Side-chain substitutions in a minibinder against a Campylobacter phosphoesterase

The target is a phosphoesterase from Campylobacter, or possibly one domain of it.

Target sequence: MIKIGVISDSHHKSDVAGSAINYLLNKKADLIIHAGDIVEISTLKALKNSKIPYVAVFGNNDNALKDYAKSFKIFKEPKIFNFKGLKIRLMHYPYYIKNDADIVIYGHTHYFAALKSDSSLILNPGEICGRKKPLYEFAIIEIYHDIGALGDNSVLKFNVIKVQSKILKSPIWQEFSVEI

Starting binder sequence: RRVLPRLGLDGRKEAQEAVRIIREEIPGLTSDELVIAFGFAQVALLIFRESEDEEEARRRLEEELEEVRRRKPESYELLREIKDILVELARAAL

Co-folded model of the target and the binder:
């Protein structure tokens, strides 16, 4: 099983982003993805200091972070990469979506979304910052290899978990299963 | 109530309903185009929810379409047509 933490749109809530990253560390995430609008360098530092592999993209509010691109794994969208045999397409704006990867991740809208389109999981983890909704939110993806009904030994299964907290000084994270 | 409702914090079902209507209005869209339409519908719902009137909503949608023109110009005309559909659906709710 592969476990991927997905956060986005943390803006000026680097403390909340840090809490989410610590939660993901305690859940033994294999990878953390940030889908952009990071804004604060403290969030990138928290990703790097977690020692968990991570990949981020710039959002529309991240111009100031471009000076730090050499020090962090932050890229121009779209970023297509492989992780443990999974092809991942990562962006901030939803306009680079293609059904050509196992997992397609976007941000920008601040609204959580999870759906299957063809064989791709399309995911927006919502917003860390709690600006558009009265809660802090991110996602965990659990990926399994399963034997398909047709005898296929490499059928990917996804379990999507929405992780939310009320807007509190210290977040209290609760998990909710998402039907896709 | 509006056609693009000022519903809950998720907006997922409303975006899916908008895409169903878009598919009926614009035949022959690919799976990739429909997922892009879903993402754009979420942006439009956010704008409609946050805007004080139609004039502000249209201005903000035009700004978003300019980002599309810069970032993914081959999708610009499609998303402009989708914007027009979404605005008309919102107006029809009045």
């Amino acid at each position: 099983m592969i476990k991927i933490g997905v956060i986005s749109d943390s803006h000026h809530k680097s403390d909340v982003a840090g809490s989410a990253i610590n939660y993901l560390l305690n859940k033994k995430a294999d990878l953390i993805i940030h889908a952009g609008d990071i804004v604060e360098i403290s969030t990138l530092k928290a990703l790097k200091n977690s020692k968990i592999p991570y990949v981020a993209v710039f959002g529309n509010n991240d111009n100031a972070l471009k000076d730090y691109a050499k020090s962090f794994k932050i890229f121009k969208e779209p970023k297509i990469f492989n992780f443990k045999g999974l092809k991942i397409r990562l962006m901030h704006y939803p306009y680079y979506i293609k059904n050509d990867a196992d997992i397609v991740i976007y941000g920008h809208t601040h609204y959580f979304a999870a759906l299957k389109s063809d064989s791709s999981l399309i995911l927006n983890p919502g917003e860390i910052c709690g600006r558009k909704k009265p809660l802090y939110e991110f996602a965990i993806i659990e990926i399994y290899h399963d034997i398909g009904a047709l005898g296929d030994n490499s059928v990917l299964k996804f379990n999507v978990i929405k992780v939310q907290s009320k807007i509190l000084k210290s977040p209290i994270w609760q998990e909710f299963s998402v039907e896709i | 109530r509006r056609v693009l409702p000022r519903l809950g914090l998720d907006g997922r079902k409303e975006a899916q309903e908008a895409v169903r209507i878009i598919r009926e209005e614009i035949p022959g869209l690919t799976s990739d185009e429909l997922v892009i339409a879903f993402g754009f519908a979420q942006v439009a719902l956010l704008i409609f929810r946050e805007s004080e009137d139609e004039e502000e909503a249209r201005r903000r949608l035009e700004e978003e379409l300019e980002e599309v023109r810069r970032r993914k110009p081959e999708s610009y005309e499609l998303l402009r047509e989708i914007k027009d559909i979404l605005v008309e659906l919102a107006r029809a709710a009045l």

All structures and outcomes described here are computed predictions, and none has been confirmed by experiment.

The first mutant changes the binder's serine 31 to histidine, valine 35 to isoleucine and glutamine 42 to valine, and scores far below the starting design, which remains the incumbent. All three positions lie in helix 2. Originally, Ser31 grazes the target, Val35 rests against target Ile97 and Ile122, and Gln42 hydrogen-bonds to target Tyr106. Valine cannot make that bond, a plausible cost, although the mutant cannot be placed reliably enough to read its contacts.

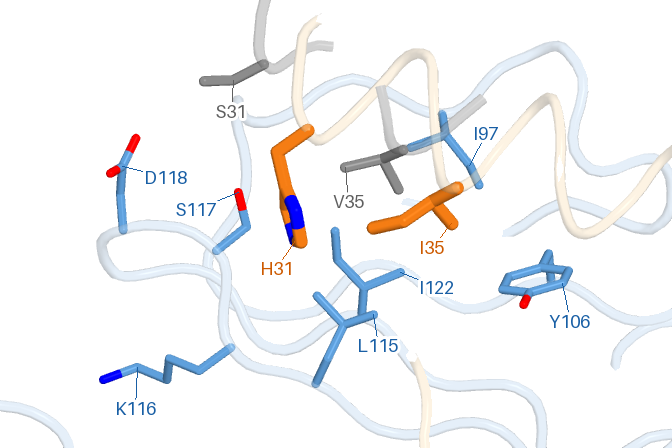
Binder valine 35 to isoleucine and serine 31 to histidine, with old side chains gray, new ones orange and target residues, including Ile97, Asp118 and Ile122, blue. The close-ups each come from a single predicted structure, whose polar contacts are dashed; the discussion ignores those that don't recur across predictions.

Changing glycine 39 to methionine, glutamine 42 to tryptophan and arginine 49 to glutamine is predicted to weaken binding. Met39 reaches target Pro94, Ile97 and Tyr106, but Trp42 and Gln49 find no lasting partners, giving up hydrogen bonds to target Tyr106 and Tyr111. These losses along helix 2 appear to outweigh both the added packing and new bonds from binder Arg12 to the target's C terminus.

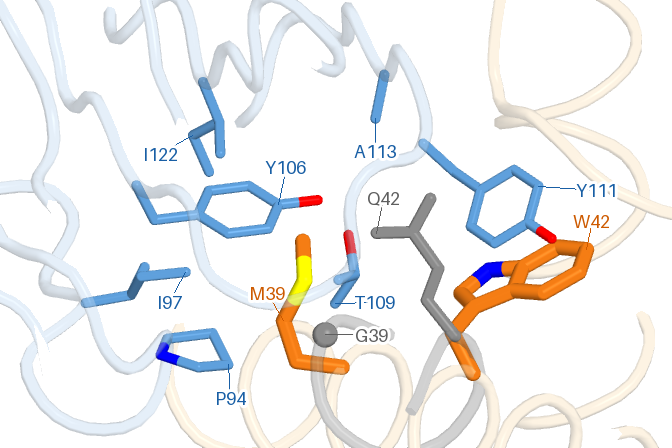
Binder glutamine 42 to tryptophan and glycine 39 to methionine, near target Pro94, Tyr106 and Thr109.

The calculation strongly disfavors aspartate 32 to threonine combined with glutamine 42 to valine. In the incumbent, Asp32 lies against target Lys98 and hydrogen-bonds to both the backbone and side chain of target Asn99. The mutant has no dependable binding mode, perhaps because two polar anchors of helix 2 are disturbed at once.

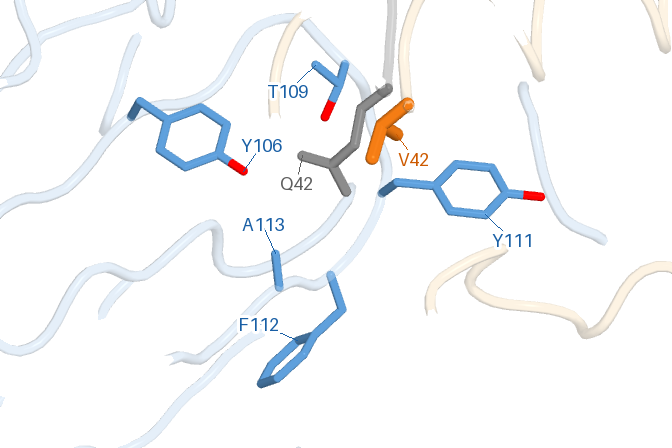
Binder glutamine 42 to valine, beside target Tyr106, Thr109 and Tyr111.

A mutant carrying glycine 39 to leucine, leucine 46 to proline and glutamate 50 to alanine is predicted to bind much worse, and its placement is uncertain. Leu46 ordinarily meets target Tyr111 and Lys132, while Glu50 forms a salt bridge with that lysine. Alanine removes the charge, and proline, lacking a backbone hydrogen to donate, may distort helix 2.

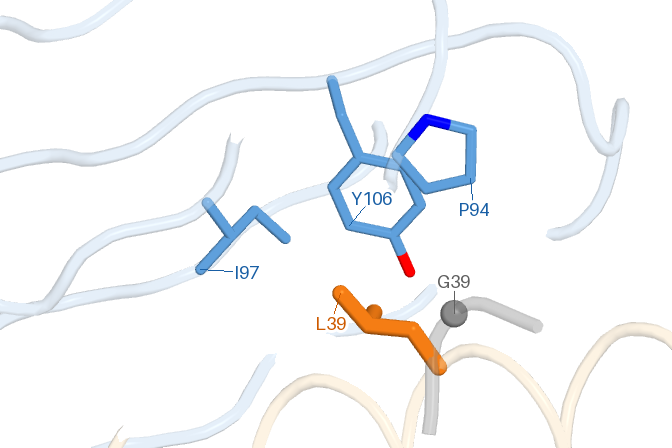
Binder glycine 39 to leucine, facing target Pro94, Ile97 and Tyr106.

With aspartate 10 to methionine, arginine 71 to glutamate and leucine 79 to phenylalanine, the design scores below the incumbent. Arg71, in helix 3, normally pairs with target Glu77 and lies against target Tyr93 and Tyr96, while Leu79, in helix 4, touches target Tyr95. Reversing the charge at position 71 could turn attraction into repulsion, but no trustworthy complex emerges to show it.

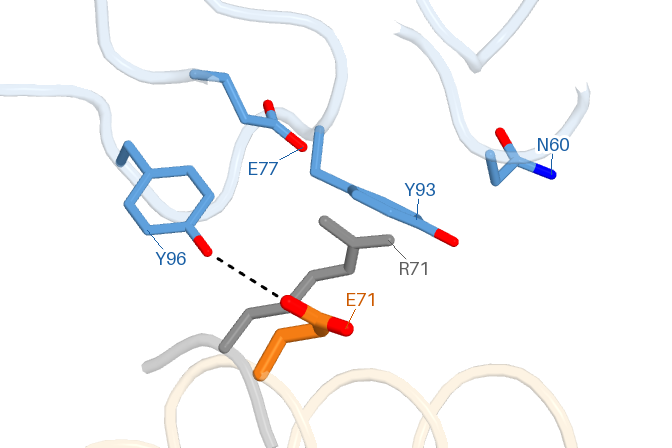
Binder arginine 71 to glutamate, near target Glu77, Tyr93 and Tyr96.

Serine 31 to glycine together with glutamate 64 to leucine is predicted to weaken binding greatly. From helix 3, Glu64 hydrogen-bonds to target Tyr95 and His108, which leucine cannot do. Glycine may also loosen the start of helix 2. Both explanations rest on the old structure, since the mutant's position on the target is unresolved.

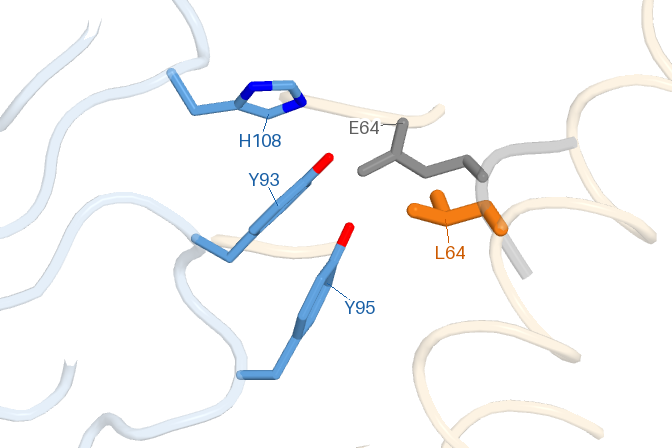
Binder glutamate 64 to leucine, beside target Tyr93, Tyr95 and His108.

The pairing of aspartate 32 to proline with glutamate 67 to valine is disfavored by the calculation. Val67 preserves the contact of helix 3 with target Tyr93. Pro32 still touches target Asn99, but loses both hydrogen bonds to it and the contact with target Lys98, making position 32 the likelier source of the decline.

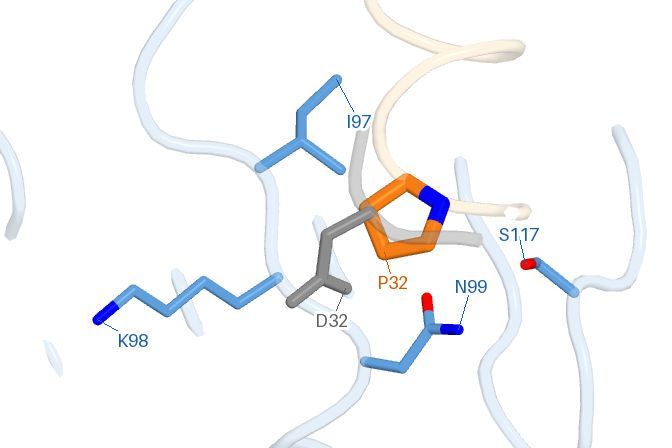
Binder aspartate 32 to proline, next to target Lys98 and Asn99.

Substituting aspartate 10 to lysine and lysine 72 to isoleucine leaves predicted binding essentially unchanged, and neither is kept. Both are loop positions. Asp10 only brushes the target, and Lys10 makes no persistent contact. Ile72 keeps the contact with target Tyr95 and adds neighboring Tyr96, yet the pair yields no net benefit.

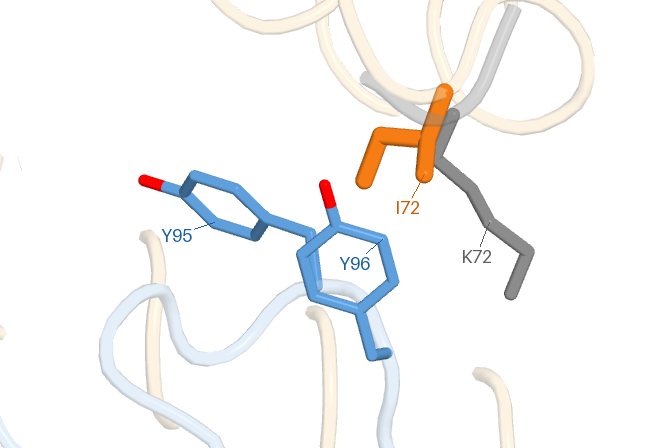
Binder lysine 72 to isoleucine, beside target Tyr95 and Tyr96.

Glutamine 42 to methionine with glutamate 64 to isoleucine scores far below the incumbent and gives no reliable docking arrangement. The replacements are roughly comparable in size to the originals, but lack the polar groups that bond to target Tyr106, Tyr95 and His108. This suggests that hydrophobic bulk cannot stand in for those hydrogen bonds.

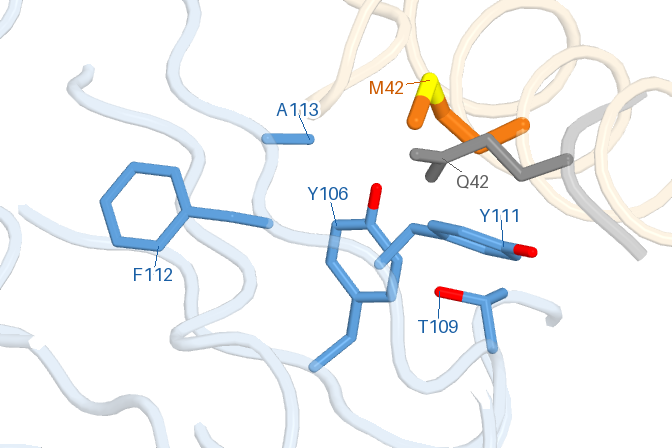
Binder glutamine 42 to methionine, near target Tyr106, Thr109 and Tyr111.

A mutant with isoleucine 36 to phenylalanine, valine 43 to threonine and arginine 49 to tyrosine, all in helix 2, is predicted to bind worse. Phe36 settles against target Tyr95 while binder Phe40 loses that contact, so one ring may simply displace another. Thr43, like valine, makes only glancing contact, and Tyr49 forfeits the hydrogen bond to target Tyr111. Binder Asp32 also loses a bond to target Asn99.

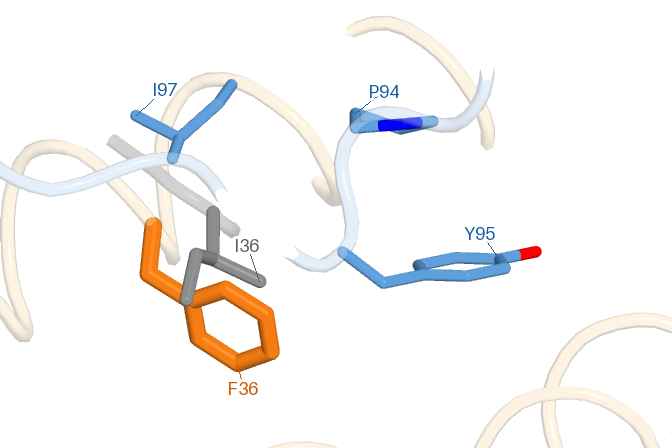
Binder isoleucine 36 to phenylalanine, facing target Pro94, Tyr95 and Ile97.

The calculation disfavors serine 31 to alanine plus leucine 46 to lysine. Lys46 bonds to the backbone of target His108 and meets target Thr109 and Tyr111, but no longer touches target Lys132. Ala31 makes no stable contact, and adjacent Asp32 loses a bond to target Asn99. A positive charge near the target's lysine may cost more than the new bond repays.

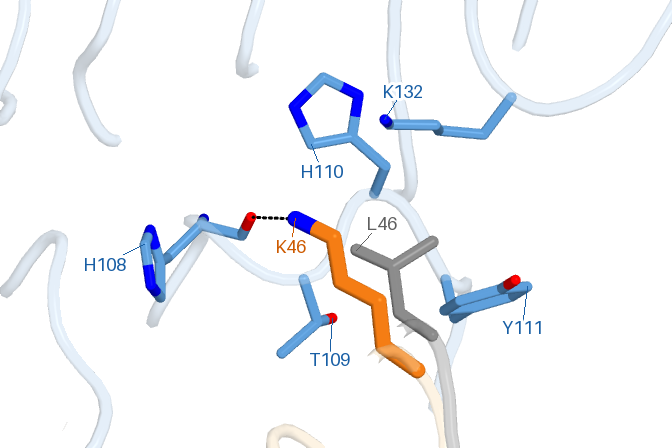
Binder leucine 46 to lysine, among target His108, Thr109, Tyr111 and Lys132.

Glutamate 64 to aspartate and arginine 71 to lysine are together predicted to weaken binding, although both charges are conserved. The shorter Asp64 holds its bond to target Tyr95 but loses target His108. Lys71 retains target Tyr96 while losing target Tyr93 and the salt bridge to target Glu77. Reach and shape therefore seem to matter on helix 3, in addition to charge.

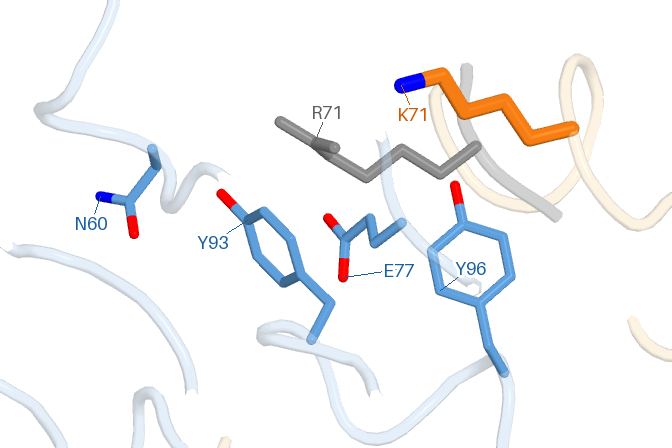
Binder arginine 71 to lysine, near target Glu77, Tyr93 and Tyr96.

When phenylalanine 40 to isoleucine accompanies arginine 71 to lysine, the mutant scores below the incumbent and cannot be positioned with confidence. Phe40 normally lies against target Tyr95, and isoleucine probably matches that ring less well. The lysine may again shed contacts, but the two effects cannot be separated.

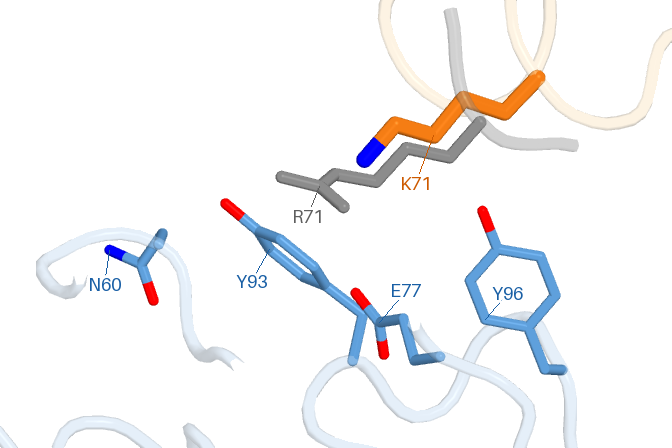
Binder arginine 71 to lysine, with target Asn60, Glu77, Tyr93 and Tyr96.

Alanine 15 to leucine with aspartate 32 to glutamate is strongly favored by the calculation, and this mutant becomes the incumbent. Position 15, in helix 1, has no lasting target contact before or after. Glu32 keeps the bond to the backbone of target Asn99 and lies against that residue and Lys98, while binder Ser31 now bonds to the asparagine's side chain. Binder Gln42 gains a bond to target Thr109 and packing against target Tyr106. The longer acid may let helix 2 seat better, though neither substitution is tested alone.

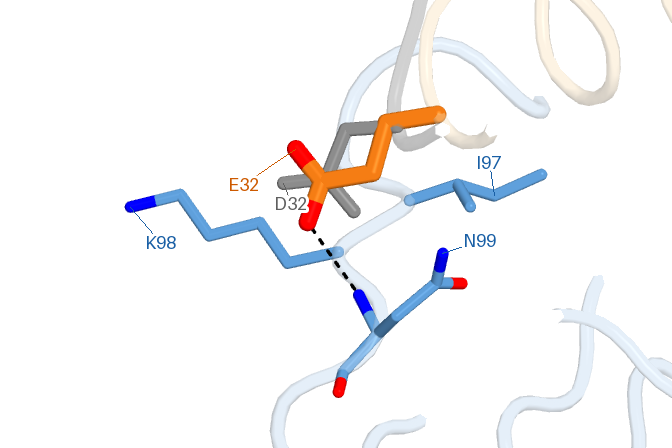
Binder aspartate 32 to glutamate, beside target Ile97, Lys98 and Asn99.

On this background, arginine 12 to glycine, leucine 15 back to alanine and glycine 39 to alanine are predicted to strengthen binding, and all are carried forward. Gly12 and Ala15 lightly touch the target around Ala114, where their predecessors had no consistent contact. Ala39 sets its methyl group against target Pro94 and Tyr106, plausibly filling a gap while stabilizing helix 2. The result also suggests that Leu15 was not essential to the preceding gain.

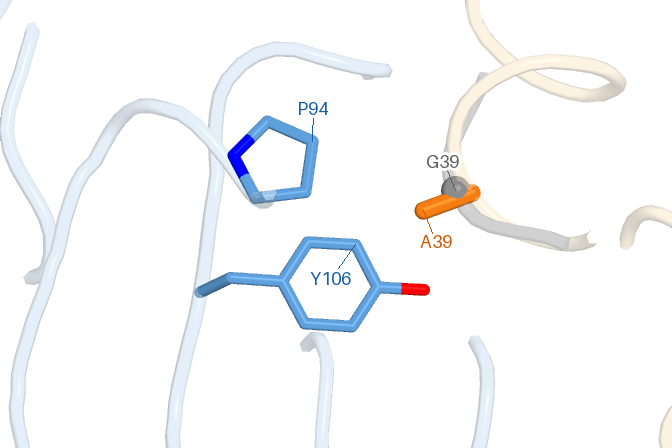
Binder glycine 39 to alanine, facing target Pro94 and Tyr106.

The mutant with leucine 7 to alanine and leucine 34 to alanine scores above the incumbent and replaces it. Neither position, one in a loop and one in helix 2, engages the target steadily in either form, so their own contacts do not explain the gain. Elsewhere, binder Gln16 gains a bond to the backbone of target Ala114, binder Val19 meets target Leu115, and binder Arg71 meets target Tyr96. Smaller side chains may allow helix 1 to settle closer to the target strand.

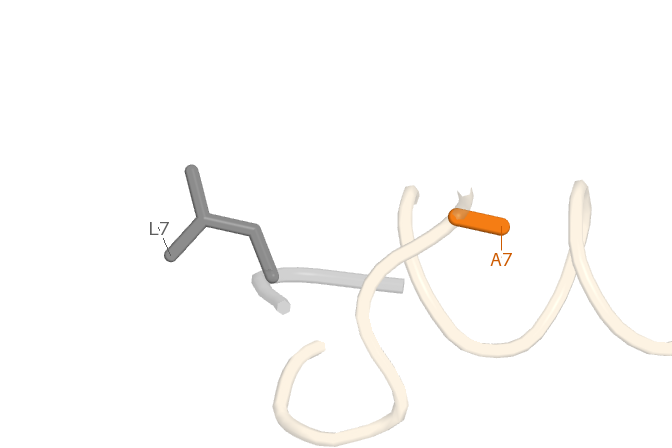
Binder leucine 7 to alanine, with the old binder overlaid on the new pose and no target residue near enough to draw.

Aspartate 10 to glutamate with alanine 39 to threonine scores about level with the incumbent, which is retained. By now Asp10 touches target Tyr111, forms a salt bridge with target Lys133 and bonds to the backbone of target Phe112. Glu10 keeps the first two interactions, loses the third, and remains near the like charge of target Glu137. Thr39 meets the same residues as alanine. New backbone bonds from binder Gly11 and Lys13 may offset those lost by binder Gln16.

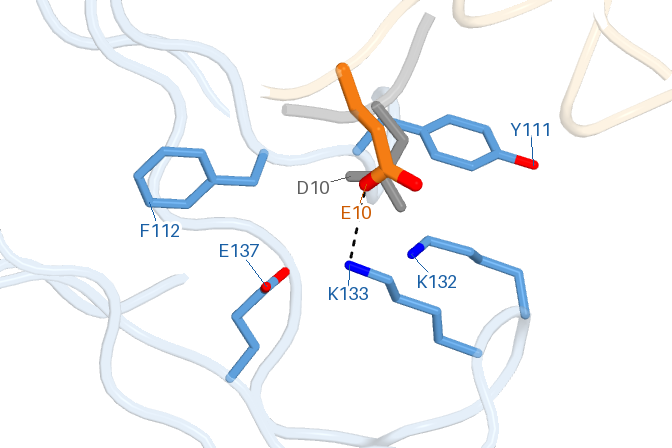
Binder aspartate 10 to glutamate, near target Tyr111, Phe112, Lys133 and Glu137.

The best design overall is predicted to bind far better than the start, with a confidently modelled interface. It carries leucine 7 to alanine, arginine 12 to glycine, aspartate 32 to glutamate, leucine 34 to alanine and glycine 39 to alanine.

Final binder sequence: RRVLPRAGLDGGKEAQEAVRIIREEIPGLTSEEAVIAFAFAQVALLIFRESEDEEEARRRLEEELEEVRRRKPESYELLREIKDILVELARAAL

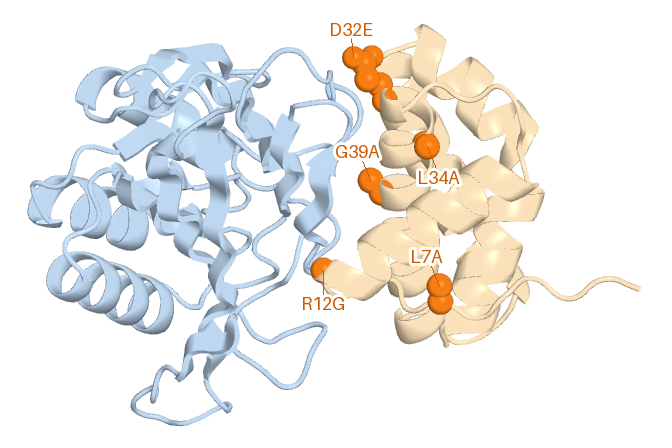
The final complex, with the target pale blue, the binder pale orange and side chains that differ from the start as orange spheres.

The predictions favor a binder whose helix 2 combines close packing with polar anchors. They prefer glutamate at position 32 for target Lys98 and Asn99, a compact alanine or threonine at 39 for target Pro94 and Tyr106, and glutamine at 42 for target Tyr106 and Thr109. Binder Val35, Phe40 and Leu46 supply hydrophobic contact, while Arg49 and Glu50 engage target Tyr111 and Lys132. On helix 3, the favored side chains are long and charged: glutamate at 64 spans target Tyr95 and His108, and arginine at 71 reaches target Glu77. Small residues at 7, 12 and 34 accompany a closer fit of helix 1 along target Ala113 to Leu115.

Because every mutant carries several substitutions, these individual preferences remain inferences. With that limit, the predictions argue against hydrophobic replacements at binder positions 42 and 64, shorter side chains at 64 and 71, charge reversal at 71, lysine at 46 and proline in helix 2. They consistently disfavor mutants that gain packing at the expense of the hydrogen bonds to target Tyr106 and Tyr111.